Side-chain preferences of a nanobody designed against a PqqA binding protein

A tryptophan sits in a loop of the bacterial PqqA binding protein, at a site it shares with a short strand and helices bearing both hydrophobic and acidic side chains. This site is the target of a 113-residue nanobody. Every complex described here is a computer model, and every outcome is a prediction drawn from it rather than a measurement.

The target sequence is: MAALTTQTIVRLTPTYRLQWEPVQNAYVLLYPEGMVTLNATAGEILTRCDGMHRVAEIIADLQRLYPETDAATHLSADVLEFMEIARNEGWLRTV

The starting nanobody is: QVQLVESGGGLVQPGRSLRLSCAASGYISSSYTMAWYRQAPGKQRELVASILGKWILNYADSVKGRFTISRDNGKNTVYLQMNSLKPEDTAVYYCNVIENNYWGQGTQVTVSS

Predicted complex (target, then binder):
Amino acid sequence: MAALTTQTIVRLTPTYRLQWEPVQNAYVLLYPEGMVTLNATAGEILTRCDGMHRVAEIIADLQRLYPETDAATHLSADVLEFMEIARNEGWLRTV
Amino acid sequence: QVQLVESGGGLVQPGRSLRLSCAASGYISSSYTMAWYRQAPGKQRELVASILGKWILNYADSVKGRFTISRDNGKNTVYLQMNSLKPEDTAVYYCNVIENNYWGQGTQVTVSS
């Protein structure tokens, strides 16, 4: 399976639903057998995985939310790392 | 061998906060799960929170919305922010790397008026 790149387009696999859970104050990813709780950054990444945007576009949008000194380089690596985990878990698929 | 060292425990009044830290002496893979467990006297050790990498979180029902687990970008330190502490949170808190079954020595948290 080829590694994701900033040119890859991804979408949430249809059997998963991303939702904000007020009780936990966190994003959750729901599926038929359970749920996964995500940190804020992971949730914001998945919200943007709509099959219409390249990873590079998702990163650029997220940089507006996290304007830290090293955000551009660190955020890109973090997004790709998370997306690889999510693909391996079956949450995301490439388009 | 990697050693895990917990810190940040103490005696606090109900409703207050504590932040626990767990530092690893060496590299822990970003694909591994770090966790906090707790054991109260006479009870079994129970999972409190876990974090896979720095993204995927799990919480016991009894702490949801009050506790937050996080992991620093260096990947060797995990934190447990414990807000709105209750007497029933009193326990020894242990840090663990699940995949390697590495454990720390524990840090005592006591919530009492």

Numbering runs sequentially along each chain, not by an antibody scheme. The binder initially engages mainly through CDR2. Its W55 and L57 form backbone-to-backbone hydrogen bonds with target N39 and T37, respectively. W55 also rests against the target's helical T41, A42, D78 and F82 and hydrogen-bonds to E81. Binder K54 bonds through its backbone to N39 and forms a salt bridge with D78, while I56 meets target V36 and the tryptophan, W91. Framework K64 touches target Q24. Each round alters the parent sequence, the best design so far, and all swaps are in the binder.

Round 1 makes S30->T in CDR1 and G53->Y in CDR2, and the modelled interface improves. T30 only grazes target E81, as serine did, but Y53 reaches target I85, where glycine had no steady contact. Binder W55 gives up its T41 contact and E81 hydrogen bond and now lies against N39, E81 and I85. Covering a hydrophobic isoleucine with a ring plausibly helps, although neither swap is tested alone. Both enter the parent sequence.

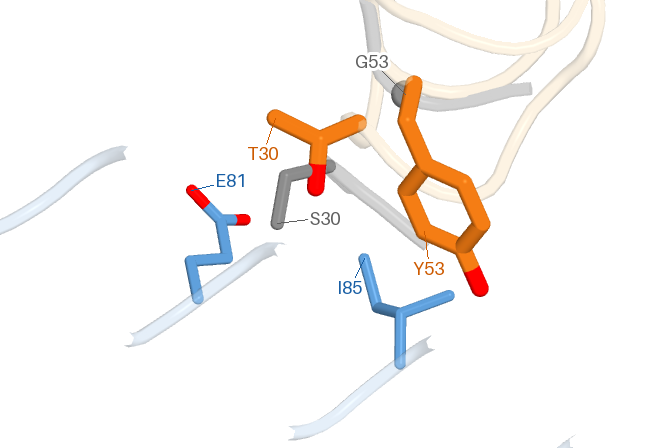
G53->Y and S30->T near target E81 and I85, with old side chains gray, new ones orange and target residues blue. Here and below, any dashes link polar atoms that lie close in one sampled model; a bond that most other predictions lack is treated as absent in the text.

Round 2 combines Y53->G with K54->N, for a large predicted loss. The swaps remove the ring on target I85 and the charge paired with D78. No reliable binding arrangement emerges, so the new contacts are unknown and the parent stands.

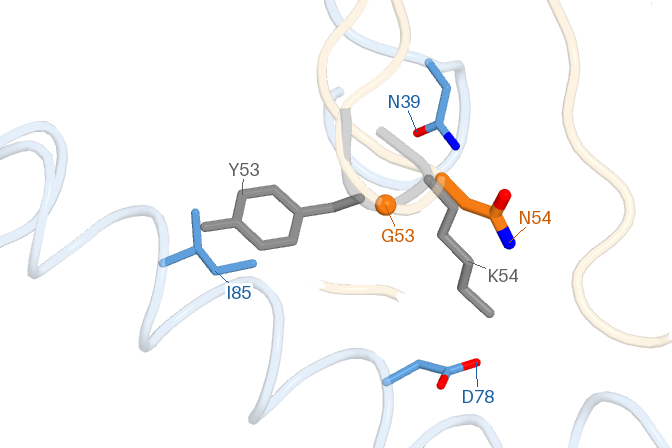
K54->N and Y53->G with target N39, D78 and I85.

In round 3, K54->V and Y59->F are computed to be strongly unfavorable. Valine cannot reproduce the salt bridge to target D78, and phenylalanine lacks the hydroxyl of a CDR2 tyrosine that merely brushes target Q24. The model cannot place this variant with confidence, and either swap could be responsible.

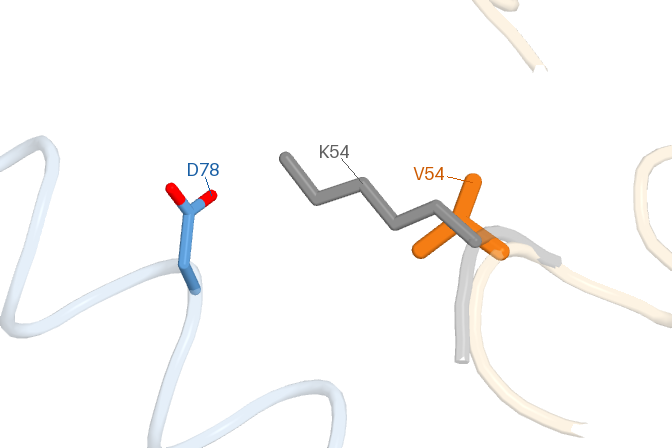
K54->V beside target D78.

With Y53->G and W55->Y in round 4, the modelled interface deteriorates sharply. In the parent, both rings touch target I85, and W55 also spans N39, A42, D78, E81 and F82. Deleting one ring and shrinking the other probably leaves too little to cover the helices, though no trustworthy complex is available to show it.

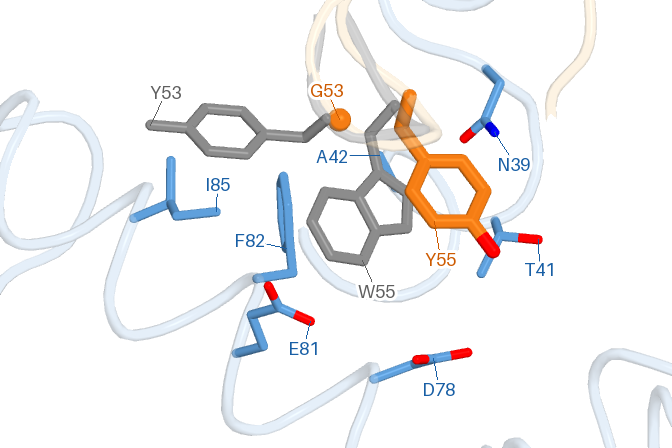
W55->Y and Y53->G, laid onto the parent's pose, with target N39, T41, A42, D78, E81, F82 and I85.

Round 5 introduces S31->D and K54->E, a pair predicted to be highly deleterious. Binder S31, in CDR1, has no steady contact to lose, but glutamate reverses the charge facing target D78. Repulsion from this acidic surface is a reasonable inference, although the variant's position on the target is unresolved.

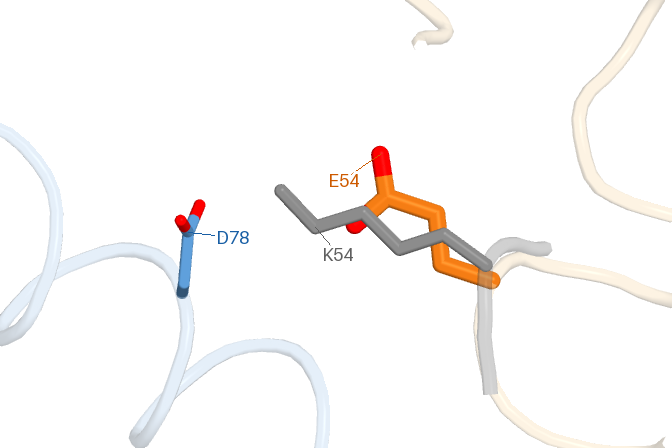
K54->E beside target D78.

K54->M and W55->Y, in round 6, bring a large predicted loss. Methionine keeps much of lysine's length but offers target D78 no polar partner, and tyrosine presents less ring surface to the helices than tryptophan. The model again settles on no dependable arrangement.

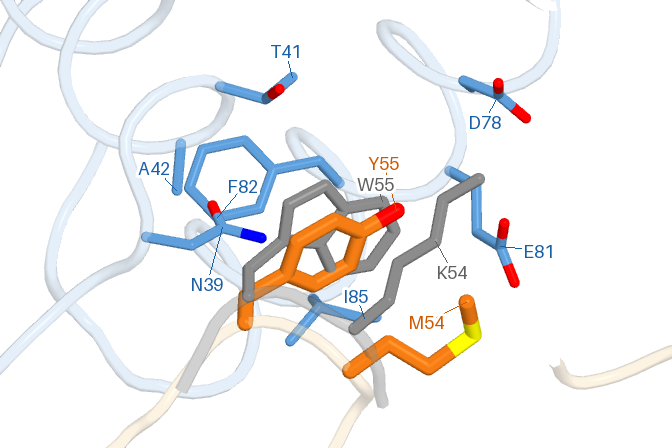
W55->Y and K54->M with target N39, T41, A42, D78, E81, F82 and I85.

Round 7 tries Y53->R and I56->F, and the result is computed to be unfavorable. R53 loses the tyrosine's hold on target I85. F56 keeps W91 and reaches L38, F82 and I85, but leaves V36. A wider hydrophobic reach is therefore not enough here, whether because the ring fits less well or because losing Y53 outweighs it.

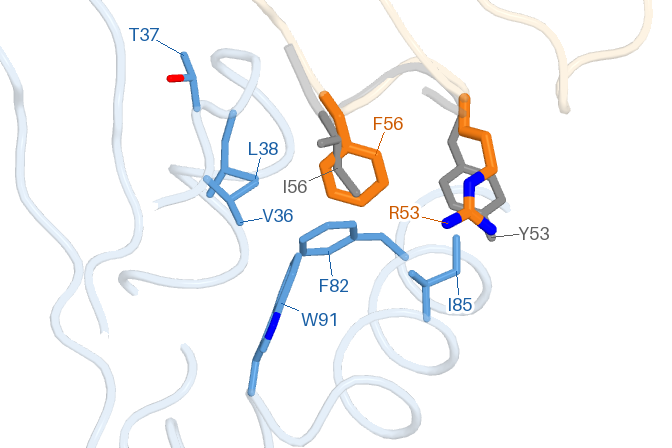
I56->F and Y53->R with target V36, T37, L38, F82, I85 and W91.

In round 8, K54->R accompanies W55->Y, and the modelled interface deteriorates. Arginine preserves the D78 salt bridge, and both positions keep their backbone bonds to target N39. Y55, however, packs only against A42 and F82, and binder K64 loses target Q24. Reduced coverage by the smaller ring is a likely cost. The loss is milder than in round 6, which differs only at position 54, so arginine is predicted to suit this background better than methionine.

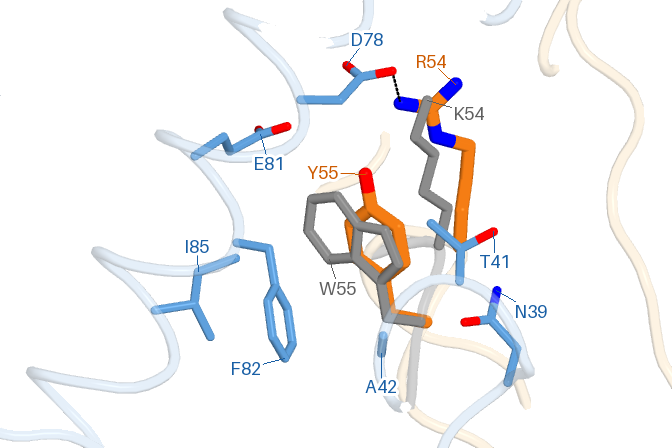
W55->Y and K54->R with target N39, T41, A42, D78, E81, F82 and I85.

Round 9 makes Y53->M and W55->M, which are predicted to be severely deleterious. Flexible chains replace the rigid rings that lie on target I85 and the neighboring helical surface. No credible complex results, suggesting that hydrophobicity alone does not substitute for their shape.

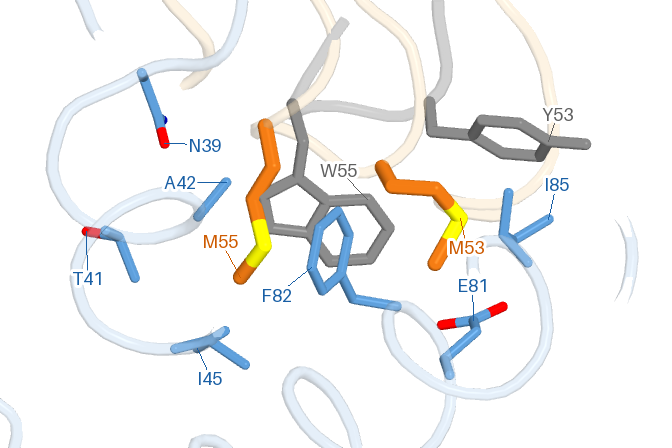
W55->M and Y53->M with target N39, T41, A42, I45, E81, F82 and I85.

For Y53->F with W55->I, round 10 returns a large predicted loss. Phenylalanine retains a ring that could meet target I85, whereas isoleucine is far smaller than the tryptophan spanning A42 and F82. Position 55 is thus the likelier cause, but the binder's placement is too uncertain to confirm this.

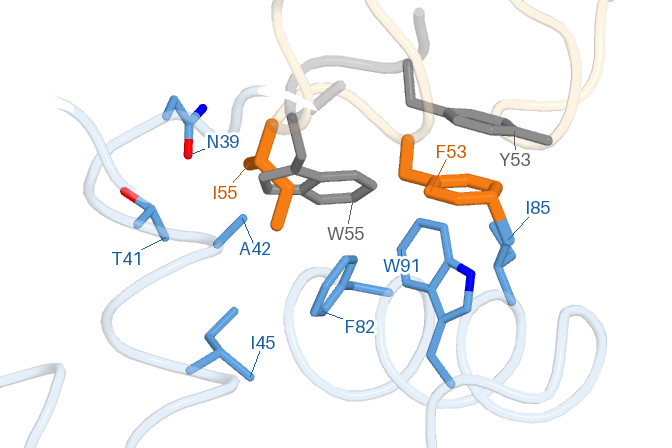
W55->I and Y53->F with target N39, T41, A42, I45, F82, I85 and W91.

Round 11 pairs I56->L with Y59->R and is computed to be very unfavorable. Leucine shifts the branch point of the side chain lying on target V36 and W91, and arginine replaces the ring near Q24 with a flexible, charged chain. Without a reliable model, their effects cannot be separated.

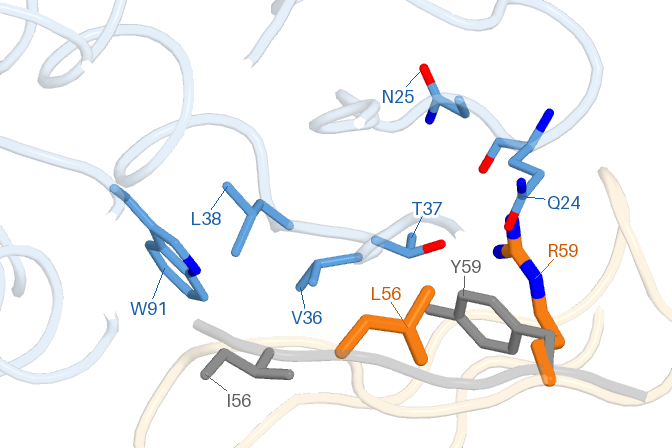
I56->L and Y59->R, laid onto the parent's pose, with target Q24, N25, V36, T37, L38 and W91.

In round 12, Y32->N and L57->V yield a predicted gain. Position 32, in CDR1, has no steady target contact before or after. V57 keeps the backbone bond to target T37 and the packing on T37 and L38, but drops N39. The contacts do not explain the gain, although valine's preference for extended backbones may suit pairing with the target strand. Both swaps are carried forward.

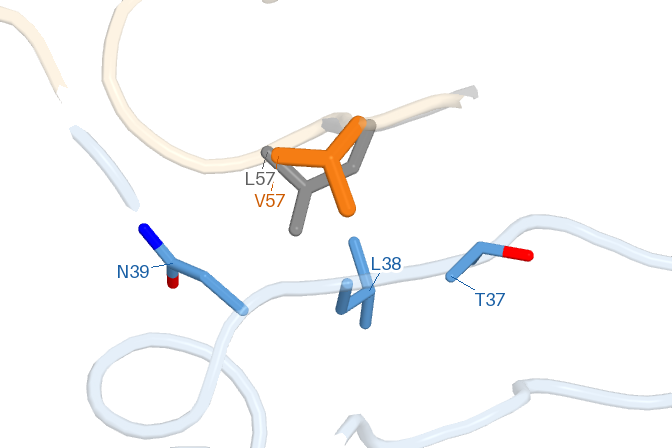
L57->V with target T37, L38 and N39.

Round 13 makes L52->R and K54->Q, and the modelled interface improves. R52, in CDR2, has no steady target contact, like the leucine before it. Q54 keeps the backbone bond to target N39 but forfeits the D78 salt bridge, which is evidently dispensable in this background. Framework G65 gains a backbone hydrogen bond to target N25, which may contribute, though neither swap can be credited alone. This variant becomes the parent sequence.

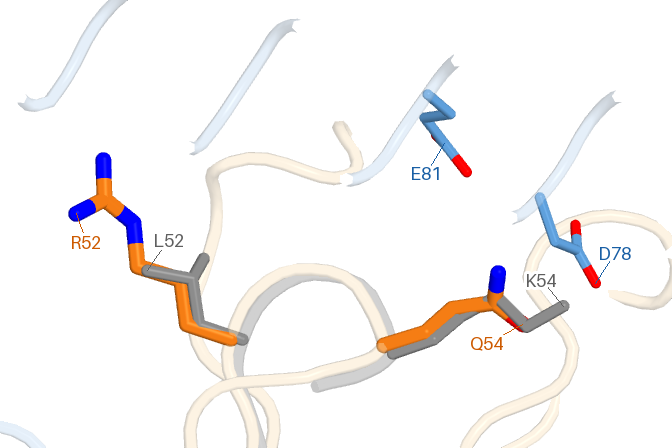
K54->Q and L52->R near target D78 and E81.

V57->L and Y59->F, in round 14, are predicted to be strongly deleterious. In the current parent, V57 lies against target T37, L38 and N39. Leucine keeps the backbone bond to T37 but no longer packs against it. F59 still only skims Q24, and the bond from binder G65 to target N25 disappears. These modest changes only partly explain so large a loss.

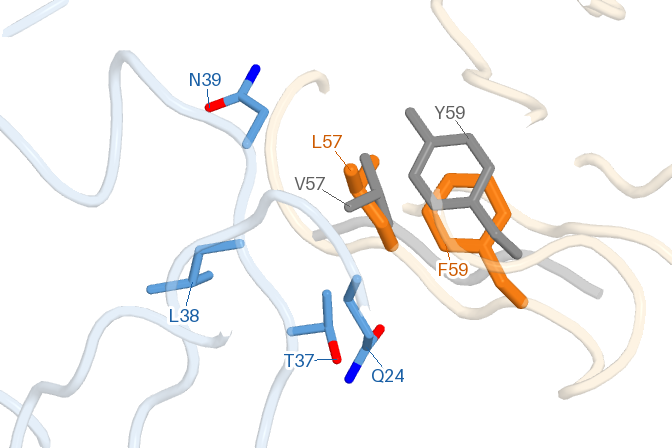
V57->L and Y59->F with target Q24, T37, L38 and N39.

Round 15 combines W55->I with I56->R, and the modelled interface deteriorates greatly. The parent's W55 covers target T41, A42, D78 and F82, while its I56 meets V36 and W91. No convincing complex forms, plausibly because one swap shrinks the main ring contact and the other brings charge to a hydrophobic patch.

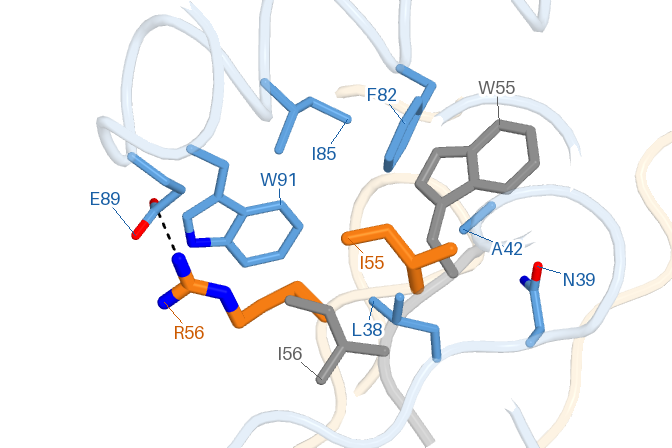
W55->I and I56->R with target L38, N39, A42, F82, I85, E89 and W91.

In round 16, Y53->F and W55->Y give a large predicted loss. F53 still touches target I85. Y55 retains the N39 backbone bond and the A42 and F82 contacts, and adds a hydrogen bond to the backbone of D78. It stops packing on T41 and D78, however, and binder G65 loses target N25. The new bond apparently does not make up for the lost coverage.

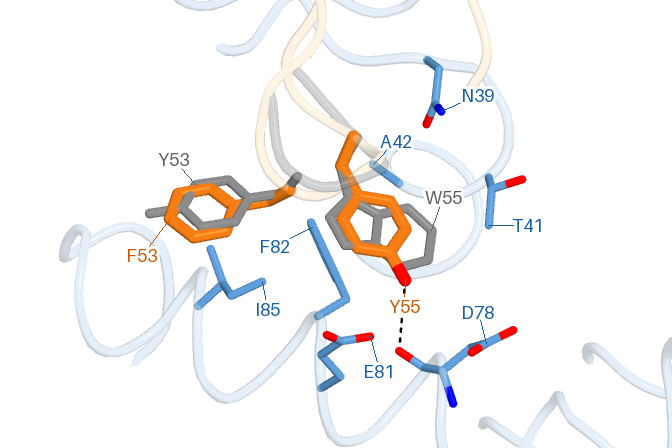
W55->Y and Y53->F with target N39, T41, A42, D78, E81, F82 and I85.

Round 17 tests V57->Y and Y59->R, computed to be markedly unfavorable. A bulky ring replaces the compact valine along target T37 to N39, and a charge replaces the tyrosine near Q24. Crowding at the strand is possible, but the model offers no firm placement from which to judge.

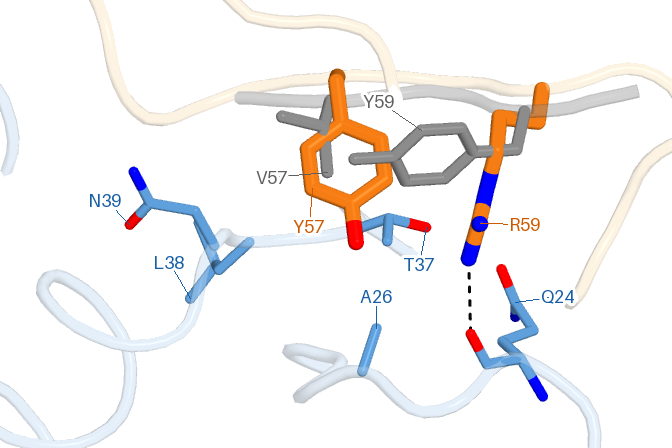
V57->Y and Y59->R with target Q24, A26, T37, L38 and N39.

The best design overall is that of round 13, carrying S30->T, Y32->N, L52->R, G53->Y, K54->Q and L57->V. It represents a large predicted gain over the start, and its modelled interface is moderately confident.

Its sequence is: QVQLVESGGGLVQPGRSLRLSCAASGYISTSNTMAWYRQAPGKQRELVASIRYQWIVNYADSVKGRFTISRDNGKNTVYLQMNSLKPEDTAVYYCNVIENNYWGQGTQVTVSS

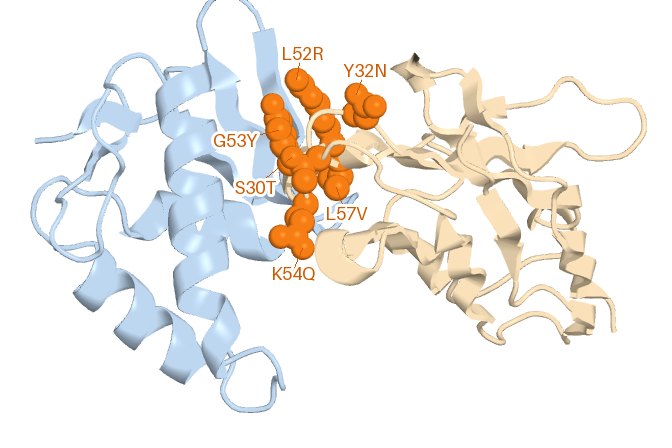
The final complex, with the target pale blue, the binder pale orange and side chains that differ from the start as orange spheres.

Against this target, the predictions favor a CDR2 that hydrogen-bonds through its backbone to target T37 and N39 and presents well-fitted hydrophobic side chains. At binder position 55 they favor tryptophan, broad enough to cover target T41, A42, D78 and F82; every variant with a smaller residue there fares worse. They also favor tyrosine at 53 against target I85, isoleucine at 56 against V36 and W91, and compact valine at 57 along the strand. Position 54 accommodates lysine or glutamine, both long and polar, so a salt bridge to D78 appears optional. Framework K64 and G65 extend the interface to target Q24 and N25.

The predictions disfavor shrinking W55, removing the ring at 53, placing short, acidic or nonpolar residues at 54, and adding bulk or charge at 56 or bulk at 57. Replacing binder Y59 also consistently accompanies a predicted loss, despite its slight contact. Because every round changes two residues, these preferences are inferences from combinations rather than isolated effects.